An antibody Fv against an S100-Z-like protein

The surface this antibody covers is a largely hydrophobic stretch of helices and a neighbouring loop, edged with charged and polar side chains. It belongs to an S100-Z-like protein from the frog Pseudophryne corroboree. All structures and binding effects here are computed predictions, and none is an experimental finding.

Target sequence: MPTQLETALEEMIAVFYEFSKQEGNQNLLTKGELQKLLQEELKLPEWTQKDPSYVDIILKTVDENKDGQVSFEEYAKLVSRLIQSYHDFNQ

Starting Fv: VH: EVQLVESGGGLVQPGGSLRLSCAASGFTIDFYFMHWVRQAPGKGLEWVAYILEEAGHTSYADSVKGRFTISADTSKNTAYLQMNSLRAEDTAVYYCARDKYSLLLALVLAYWGQGTLVTVSS VL: DIQMTQSPSSLSASVGDRVTITCRASQSIESFLAWYQQKPGKAPKLLIYSANRLASGVPSRFSGSGSGTDFTLTISSLQPEDFATYYCQQGYTLPITFGQGTKVEIK

Residues are numbered sequentially along each chain. At the start, heavy-chain leucines 103, 104, 105 and 107 in CDR-H3 lie against the target's hydrophobic residues, among them Trp47, Tyr54, Ile58 and Leu82. The light chain meets the target around Leu44 to Trp47 and at Phe89. Each candidate is compared with the parent sequence, the best design up to that point.

How should a candidate with heavy-chain leucine 103 to valine, heavy-chain leucine 107 to isoleucine and light-chain tyrosine 92 to isoleucine rank against the parent sequence? Below it in predicted binding. In the parent, heavy-chain Leu103 rests on the target's Ile58, Thr61 and Arg81, heavy-chain Leu107 on Trp47, and light-chain Tyr92 on Glu46. The new side chains all branch close to the backbone and may fit less well, but the candidate has no reliable modelled pose to show it.

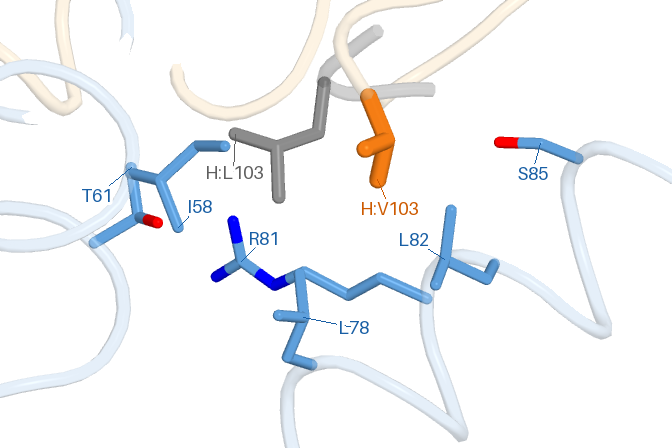
Heavy-chain leucine 103 to valine near target Ile58, Thr61 and Arg81, with the old side chain gray, the new one orange and the target blue. In every panel, a dashed line is a polar contact in that particular model; some don't hold up in repeat predictions, and the text doesn't count them.

What is the binding outcome of heavy-chain phenylalanine 31 to aspartate with light-chain glycine 91 to tyrosine? No meaningful shift is predicted. Heavy-chain Phe31 lies against the target's Arg81, whereas aspartate finds no lasting partner despite its complementary charge. Light-chain Tyr91 only grazes the target's Pro45 and Trp47. Heavy-chain Glu54 also loses its salt bridge to Arg81, suggesting that this pairing is dispensable.

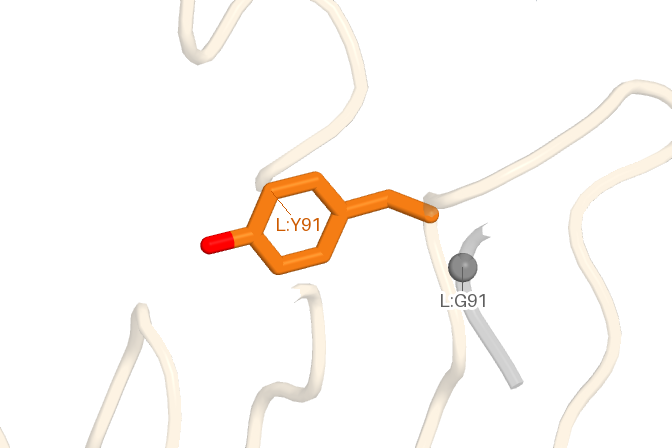
Light-chain glycine 91 to tyrosine, with no target residue near enough to draw.

What happens to binding with heavy-chain lysine 100 to glutamate, light-chain phenylalanine 32 to leucine and light-chain leucine 94 to phenylalanine? It is predicted to deteriorate sharply. The original residues cover the target's Phe89, Leu44 and Pro45, and Trp47, respectively. A charge reversal, a lost ring and added bulk arrive together, and with the candidate's placement uncertain, none can be singled out.

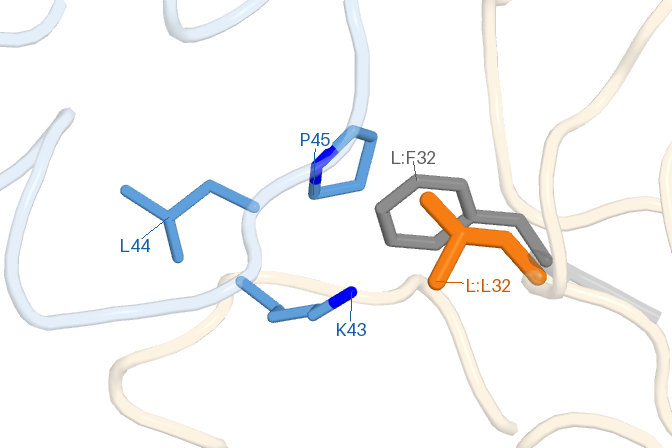
Light-chain phenylalanine 32 to leucine, overlaid on the parent's pose beside target Lys43, Leu44 and Pro45.

Where does a candidate with heavy-chain histidine 57 to phenylalanine and serine 102 to glutamine rank? Level with the parent sequence in predicted binding. Heavy-chain Phe57 keeps the histidine's contact with the target's Ile57 and also reaches Trp47 and Asp51. Heavy-chain Gln102 retains the backbone hydrogen bond to the target's Ser85 but loses the serine's bond to Arg81, and the Arg81 salt bridge goes too. Gains and losses may cancel.

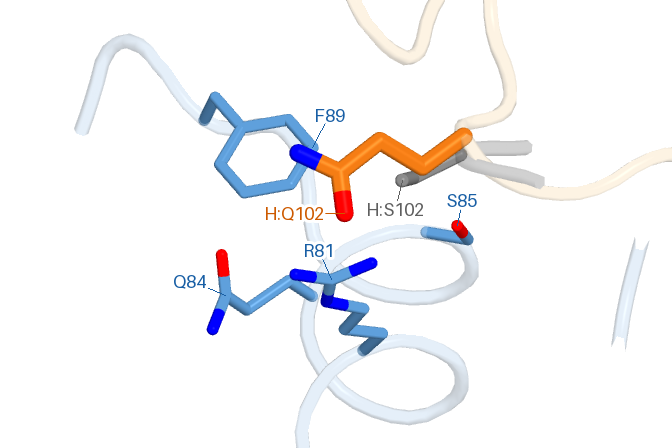
Heavy-chain serine 102 to glutamine near target Arg81, Ser85 and Phe89.

What is the outcome of light-chain phenylalanine 32 to isoleucine and leucine 94 to tyrosine? A reduction in predicted binding. Light-chain Tyr94 sits against the target's Trp47, as the leucine does. Light-chain Ile32, however, only brushes Pro45, where the phenylalanine covers both Leu44 and Pro45. The missing ring is the likelier cause, since a flat aromatic face stacks well on proline.

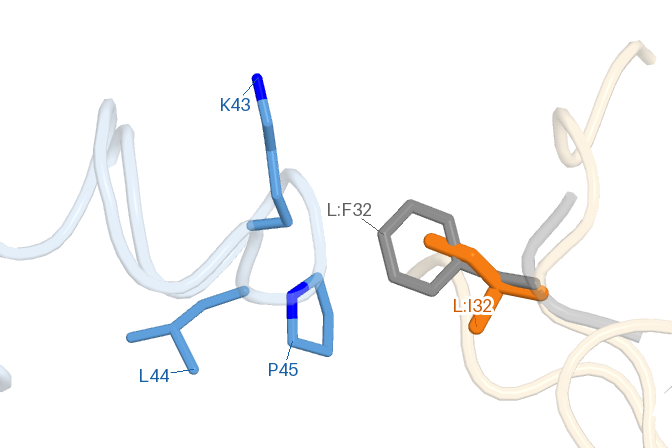
Light-chain phenylalanine 32 to isoleucine beside target Lys43, Leu44 and Pro45.

What happens when the binder carries heavy-chain leucine 52 to serine, heavy-chain alanine 110 to valine and light-chain tyrosine 92 to tryptophan? Binding is predicted to stay level. The two heavy-chain positions have little or no target contact before or after. Light-chain Trp92 keeps the tyrosine's contacts with the target's Glu46 and adds packing on Pro45 and hydrogen bonds to Glu46 and the Trp47 backbone. The contacts do not explain why this brings no gain.

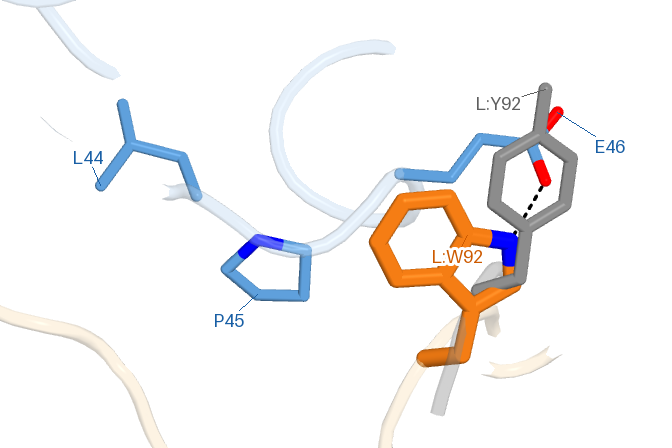
Light-chain tyrosine 92 to tryptophan beside target Leu44, Pro45 and Glu46.

How should heavy-chain tyrosine 101 to asparagine with heavy-chain leucine 105 to proline be ranked? About equal to the parent sequence in predicted binding. The short asparagine gives up most of the tyrosine's contact with the target's Ser85. The proline stays on the target's Trp47 and adds Tyr54, so a compact, nonpolar ring seems acceptable between these aromatics.

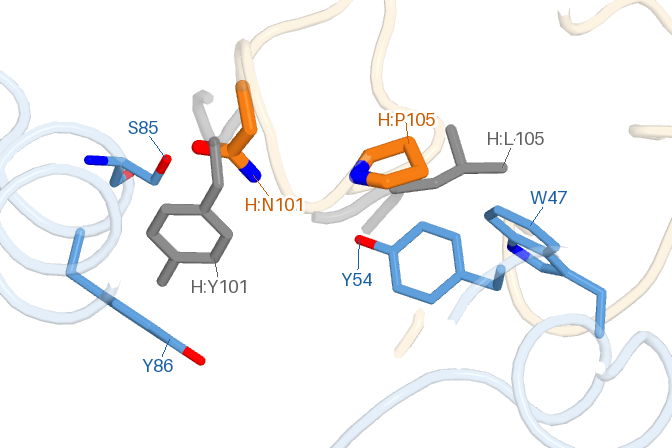
Heavy-chain leucine 105 to proline and tyrosine 101 to asparagine, with target Trp47, Tyr54, Ser85 and Tyr86.

What is the binding outcome of heavy-chain leucine 105 to serine, light-chain phenylalanine 32 to valine and light-chain leucine 94 to alanine? A large predicted reduction. In the parent, both leucines touch the target's Trp47 and the phenylalanine covers Leu44 and Pro45. Shrinking all three plausibly strips too much nonpolar surface from one patch, although no dependable pose emerges to confirm this.

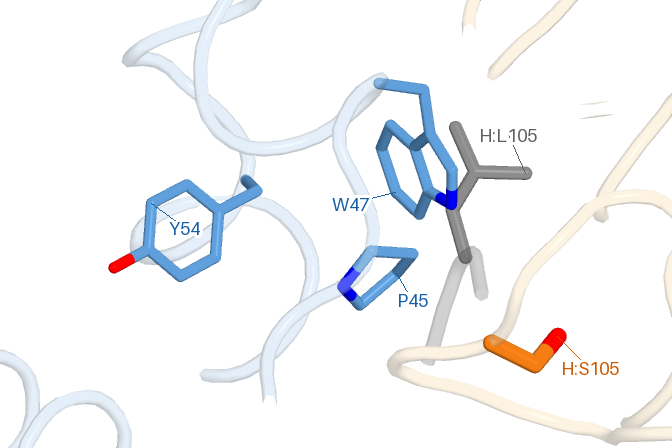
Heavy-chain leucine 105 to serine near target Pro45, Trp47 and Tyr54.

What happens to binding with heavy-chain glutamate 54 to serine and light-chain leucine 94 to tyrosine? It is expected to stay level. The serine gives up the salt bridge to the target's Arg81 and only skims Lys60 and Thr61, while the tyrosine takes the leucine's place on Trp47. Tolerance of light-chain Tyr94 here points further to light-chain Ile32 as the cause of their earlier joint loss.

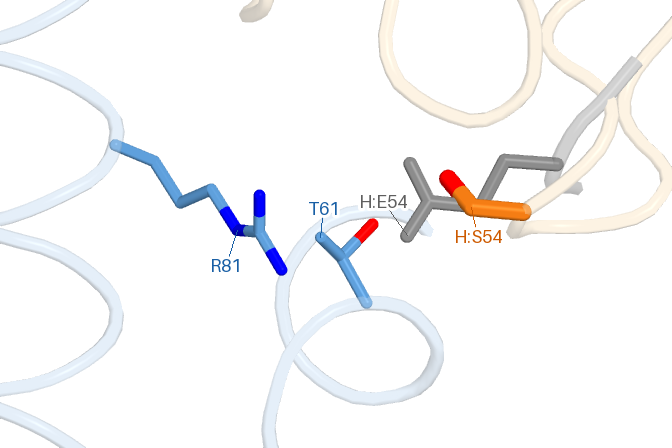
Heavy-chain glutamate 54 to serine near target Thr61 and Arg81.

How does a candidate with heavy-chain tyrosine 101 to glutamine and tyrosine 111 to glutamine rank? Level with the parent sequence in predicted binding. Position 111 has no lasting target contact either way. Heavy-chain Gln101 exchanges packing on the target's Ser85 for a hydrogen bond and reaches Phe89, but heavy-chain Ser102 loses its backbone bond to Ser85. The trade appears even.

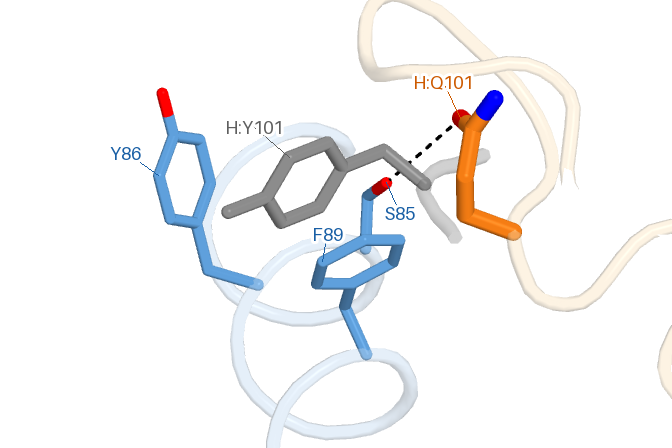
Heavy-chain tyrosine 101 to glutamine near target Ser85, Tyr86 and Phe89.

What is the outcome of heavy-chain alanine 106 to methionine with light-chain leucine 94 to glycine? A predicted improvement, and this candidate becomes the parent sequence. The long, flexible methionine settles on the target's Pro45, which the alanine hardly reaches. The glycine nearly lets go of the target's Trp47, but the heavy chain's own Trp47 now meets it. Heavy-chain His57 and the Leu105 backbone gain hydrogen bonds to the target's Asp51 and Thr48. Either better coverage of Pro45 or the vacated space could be responsible.

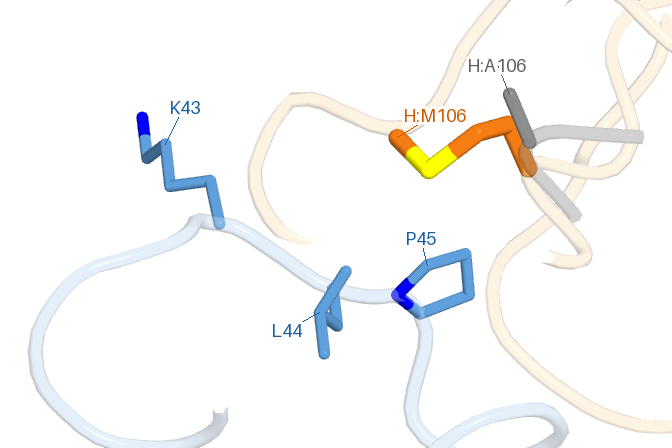
Heavy-chain alanine 106 to methionine beside target Lys43, Leu44 and Pro45.

What happens to binding with heavy-chain leucine 103 to methionine and leucine 105 to isoleucine? It is predicted to deteriorate, so the parent sequence stays. The methionine keeps the target's Thr61 and Arg81 and adds Ile58. The isoleucine touches the target's Leu44 but loses the backbone bond to Thr48. Heavy-chain Trp47 and Tyr50 leave the target's Trp47, and the bond to Asp51 disappears, suggesting that the reshaped loop seats the antibody differently.

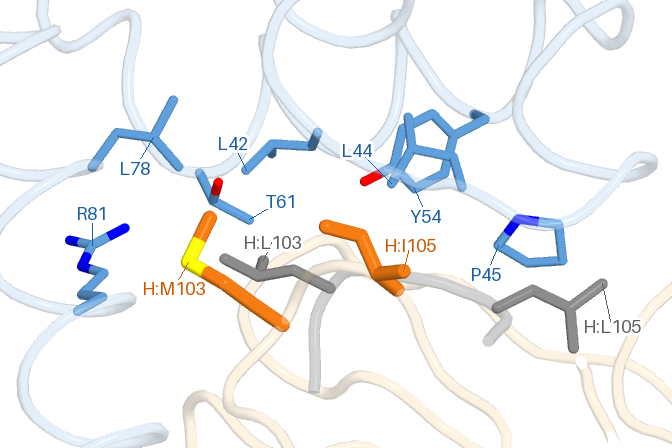
Heavy-chain leucine 103 to methionine and leucine 105 to isoleucine, with target Leu44, Tyr54, Thr61 and Arg81.

Where should heavy-chain leucine 107 to phenylalanine with light-chain phenylalanine 32 to methionine rank? Below the parent sequence in predicted binding. Heavy-chain Phe107 keeps the target's Trp47 but loses Pro45. Light-chain Met32 holds only Pro45, where the ring spans Lys43 to Pro45. Heavy-chain Trp47, Tyr50 and His57 also lose contacts. Thinner coverage of the target's loop is a plausible cause.

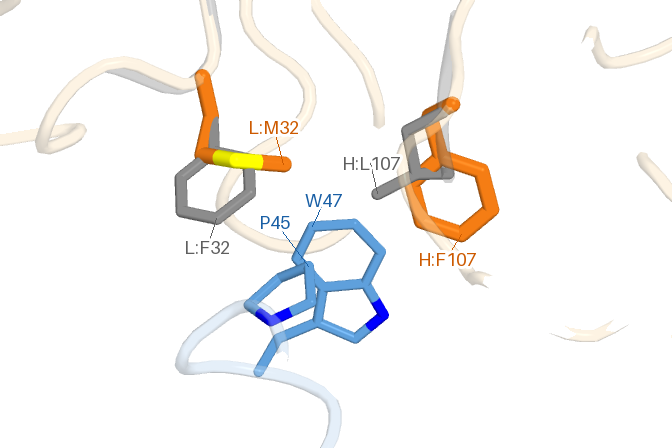
Light-chain phenylalanine 32 to methionine and heavy-chain leucine 107 to phenylalanine near target Pro45 and Trp47, with the parent overlaid on the new pose.

What is the binding outcome of heavy-chain tyrosine 101 to glutamine, heavy-chain leucine 107 to phenylalanine and light-chain tyrosine 92 to asparagine? A predicted improvement, and all three mutations enter the parent sequence. The asparagine keeps the backbone pairing with the target's Glu46 and Trp47, and replaces packing on Glu46 with further hydrogen bonds, which suits an acidic residue. The glutamine leaves the target's Tyr86, bonds to Ser85 and touches Phe89, while the phenylalanine again keeps Trp47 but not Pro45. Heavy-chain Lys100 gains bonds to the target backbone at Asp88, Phe89 and Gln91, though bonds to Arg81 and Thr48 are lost elsewhere. The new polar contacts may explain the gain, but no mutation is isolated.

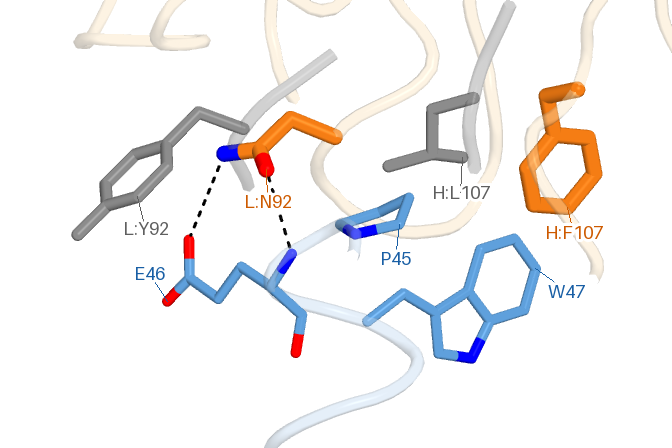
Light-chain tyrosine 92 to asparagine and heavy-chain leucine 107 to phenylalanine, with target Pro45, Glu46 and Trp47.

What happens to binding with heavy-chain valine 108 to isoleucine and light-chain glycine 91 to asparagine? It is predicted to improve, and both mutations are kept. The isoleucine stays on the target's Phe89, where its extra carbon may fit more snugly. The asparagine lightly touches the target's Pro45, as the glycine does, and also Trp47. A few contacts are lost elsewhere, so the contacts offer no clear explanation.

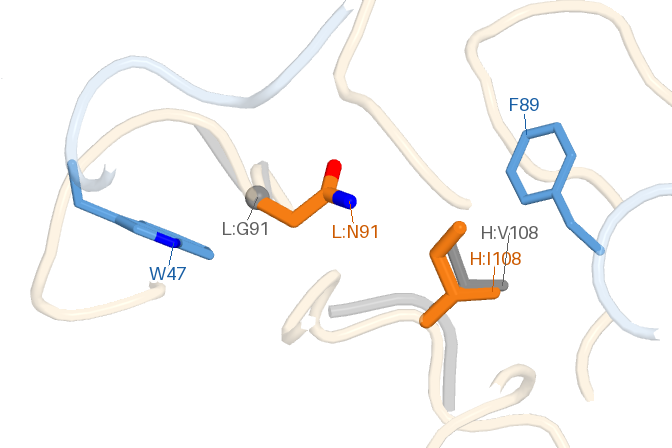
Heavy-chain valine 108 to isoleucine and light-chain glycine 91 to asparagine, with target Trp47 and Phe89.

That candidate is the best overall, with a confidently modelled interface and far better predicted binding than the start. It carries heavy-chain Gln101, Met106, Phe107 and Ile108, and light-chain Asn91, Asn92 and Gly94.

Final Fv: VH: EVQLVESGGGLVQPGGSLRLSCAASGFTIDFYFMHWVRQAPGKGLEWVAYILEEAGHTSYADSVKGRFTISADTSKNTAYLQMNSLRAEDTAVYYCARDKQSLLLMFILAYWGQGTLVTVSS VL: DIQMTQSPSSLSASVGDRVTITCRASQSIESFLAWYQQKPGKAPKLLIYSANRLASGVPSRFSGSGSGTDFTLTISSLQPEDFATYYCQQNNTGPITFGQGTKVEIK

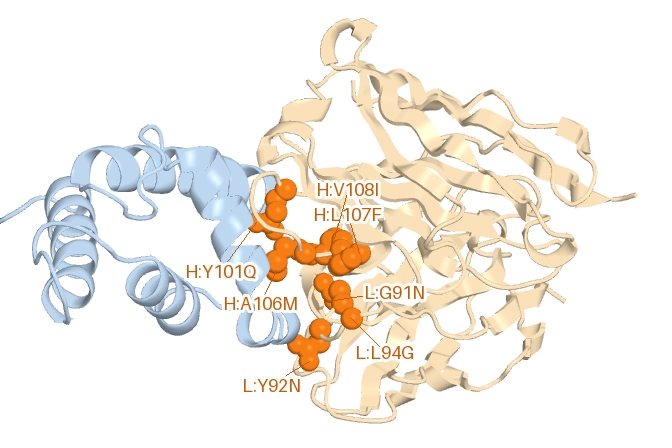
The final complex, with the target pale blue, the binder pale orange and the mutated side chains as orange spheres.

For this target, the predictions favor a hydrophobic CDR-H3 bordered by hydrogen bonds. Heavy-chain Leu103 and Leu104 cover the helical patch around the target's Tyr54, Ile58 and Leu82. Nonpolar residues at heavy-chain 105 and 107 meet the target's Trp47, Met106 reaches Pro45, and Ile108 rests on Phe89. Light-chain Phe32 supplies an aromatic face for the target's Leu44 and Pro45. At the edges, the favored design uses heavy-chain Lys100 for the target's C-terminal backbone, heavy-chain Gln101 for Ser85 and light-chain Asn92 for Glu46. Light-chain 94 needs no side chain in this setting, and the salt bridge to the target's Arg81 appears optional.

The predictions argue against replacing light-chain Phe32 or heavy-chain Leu103, since every candidate that does so ranks lower, and against shrinking several residues around the target's Pro45 and Trp47 at once. Reversing the charge of heavy-chain Lys100, or putting serine or isoleucine at heavy-chain 105, is also suspect. Every candidate combines mutations, so these preferences are inferences.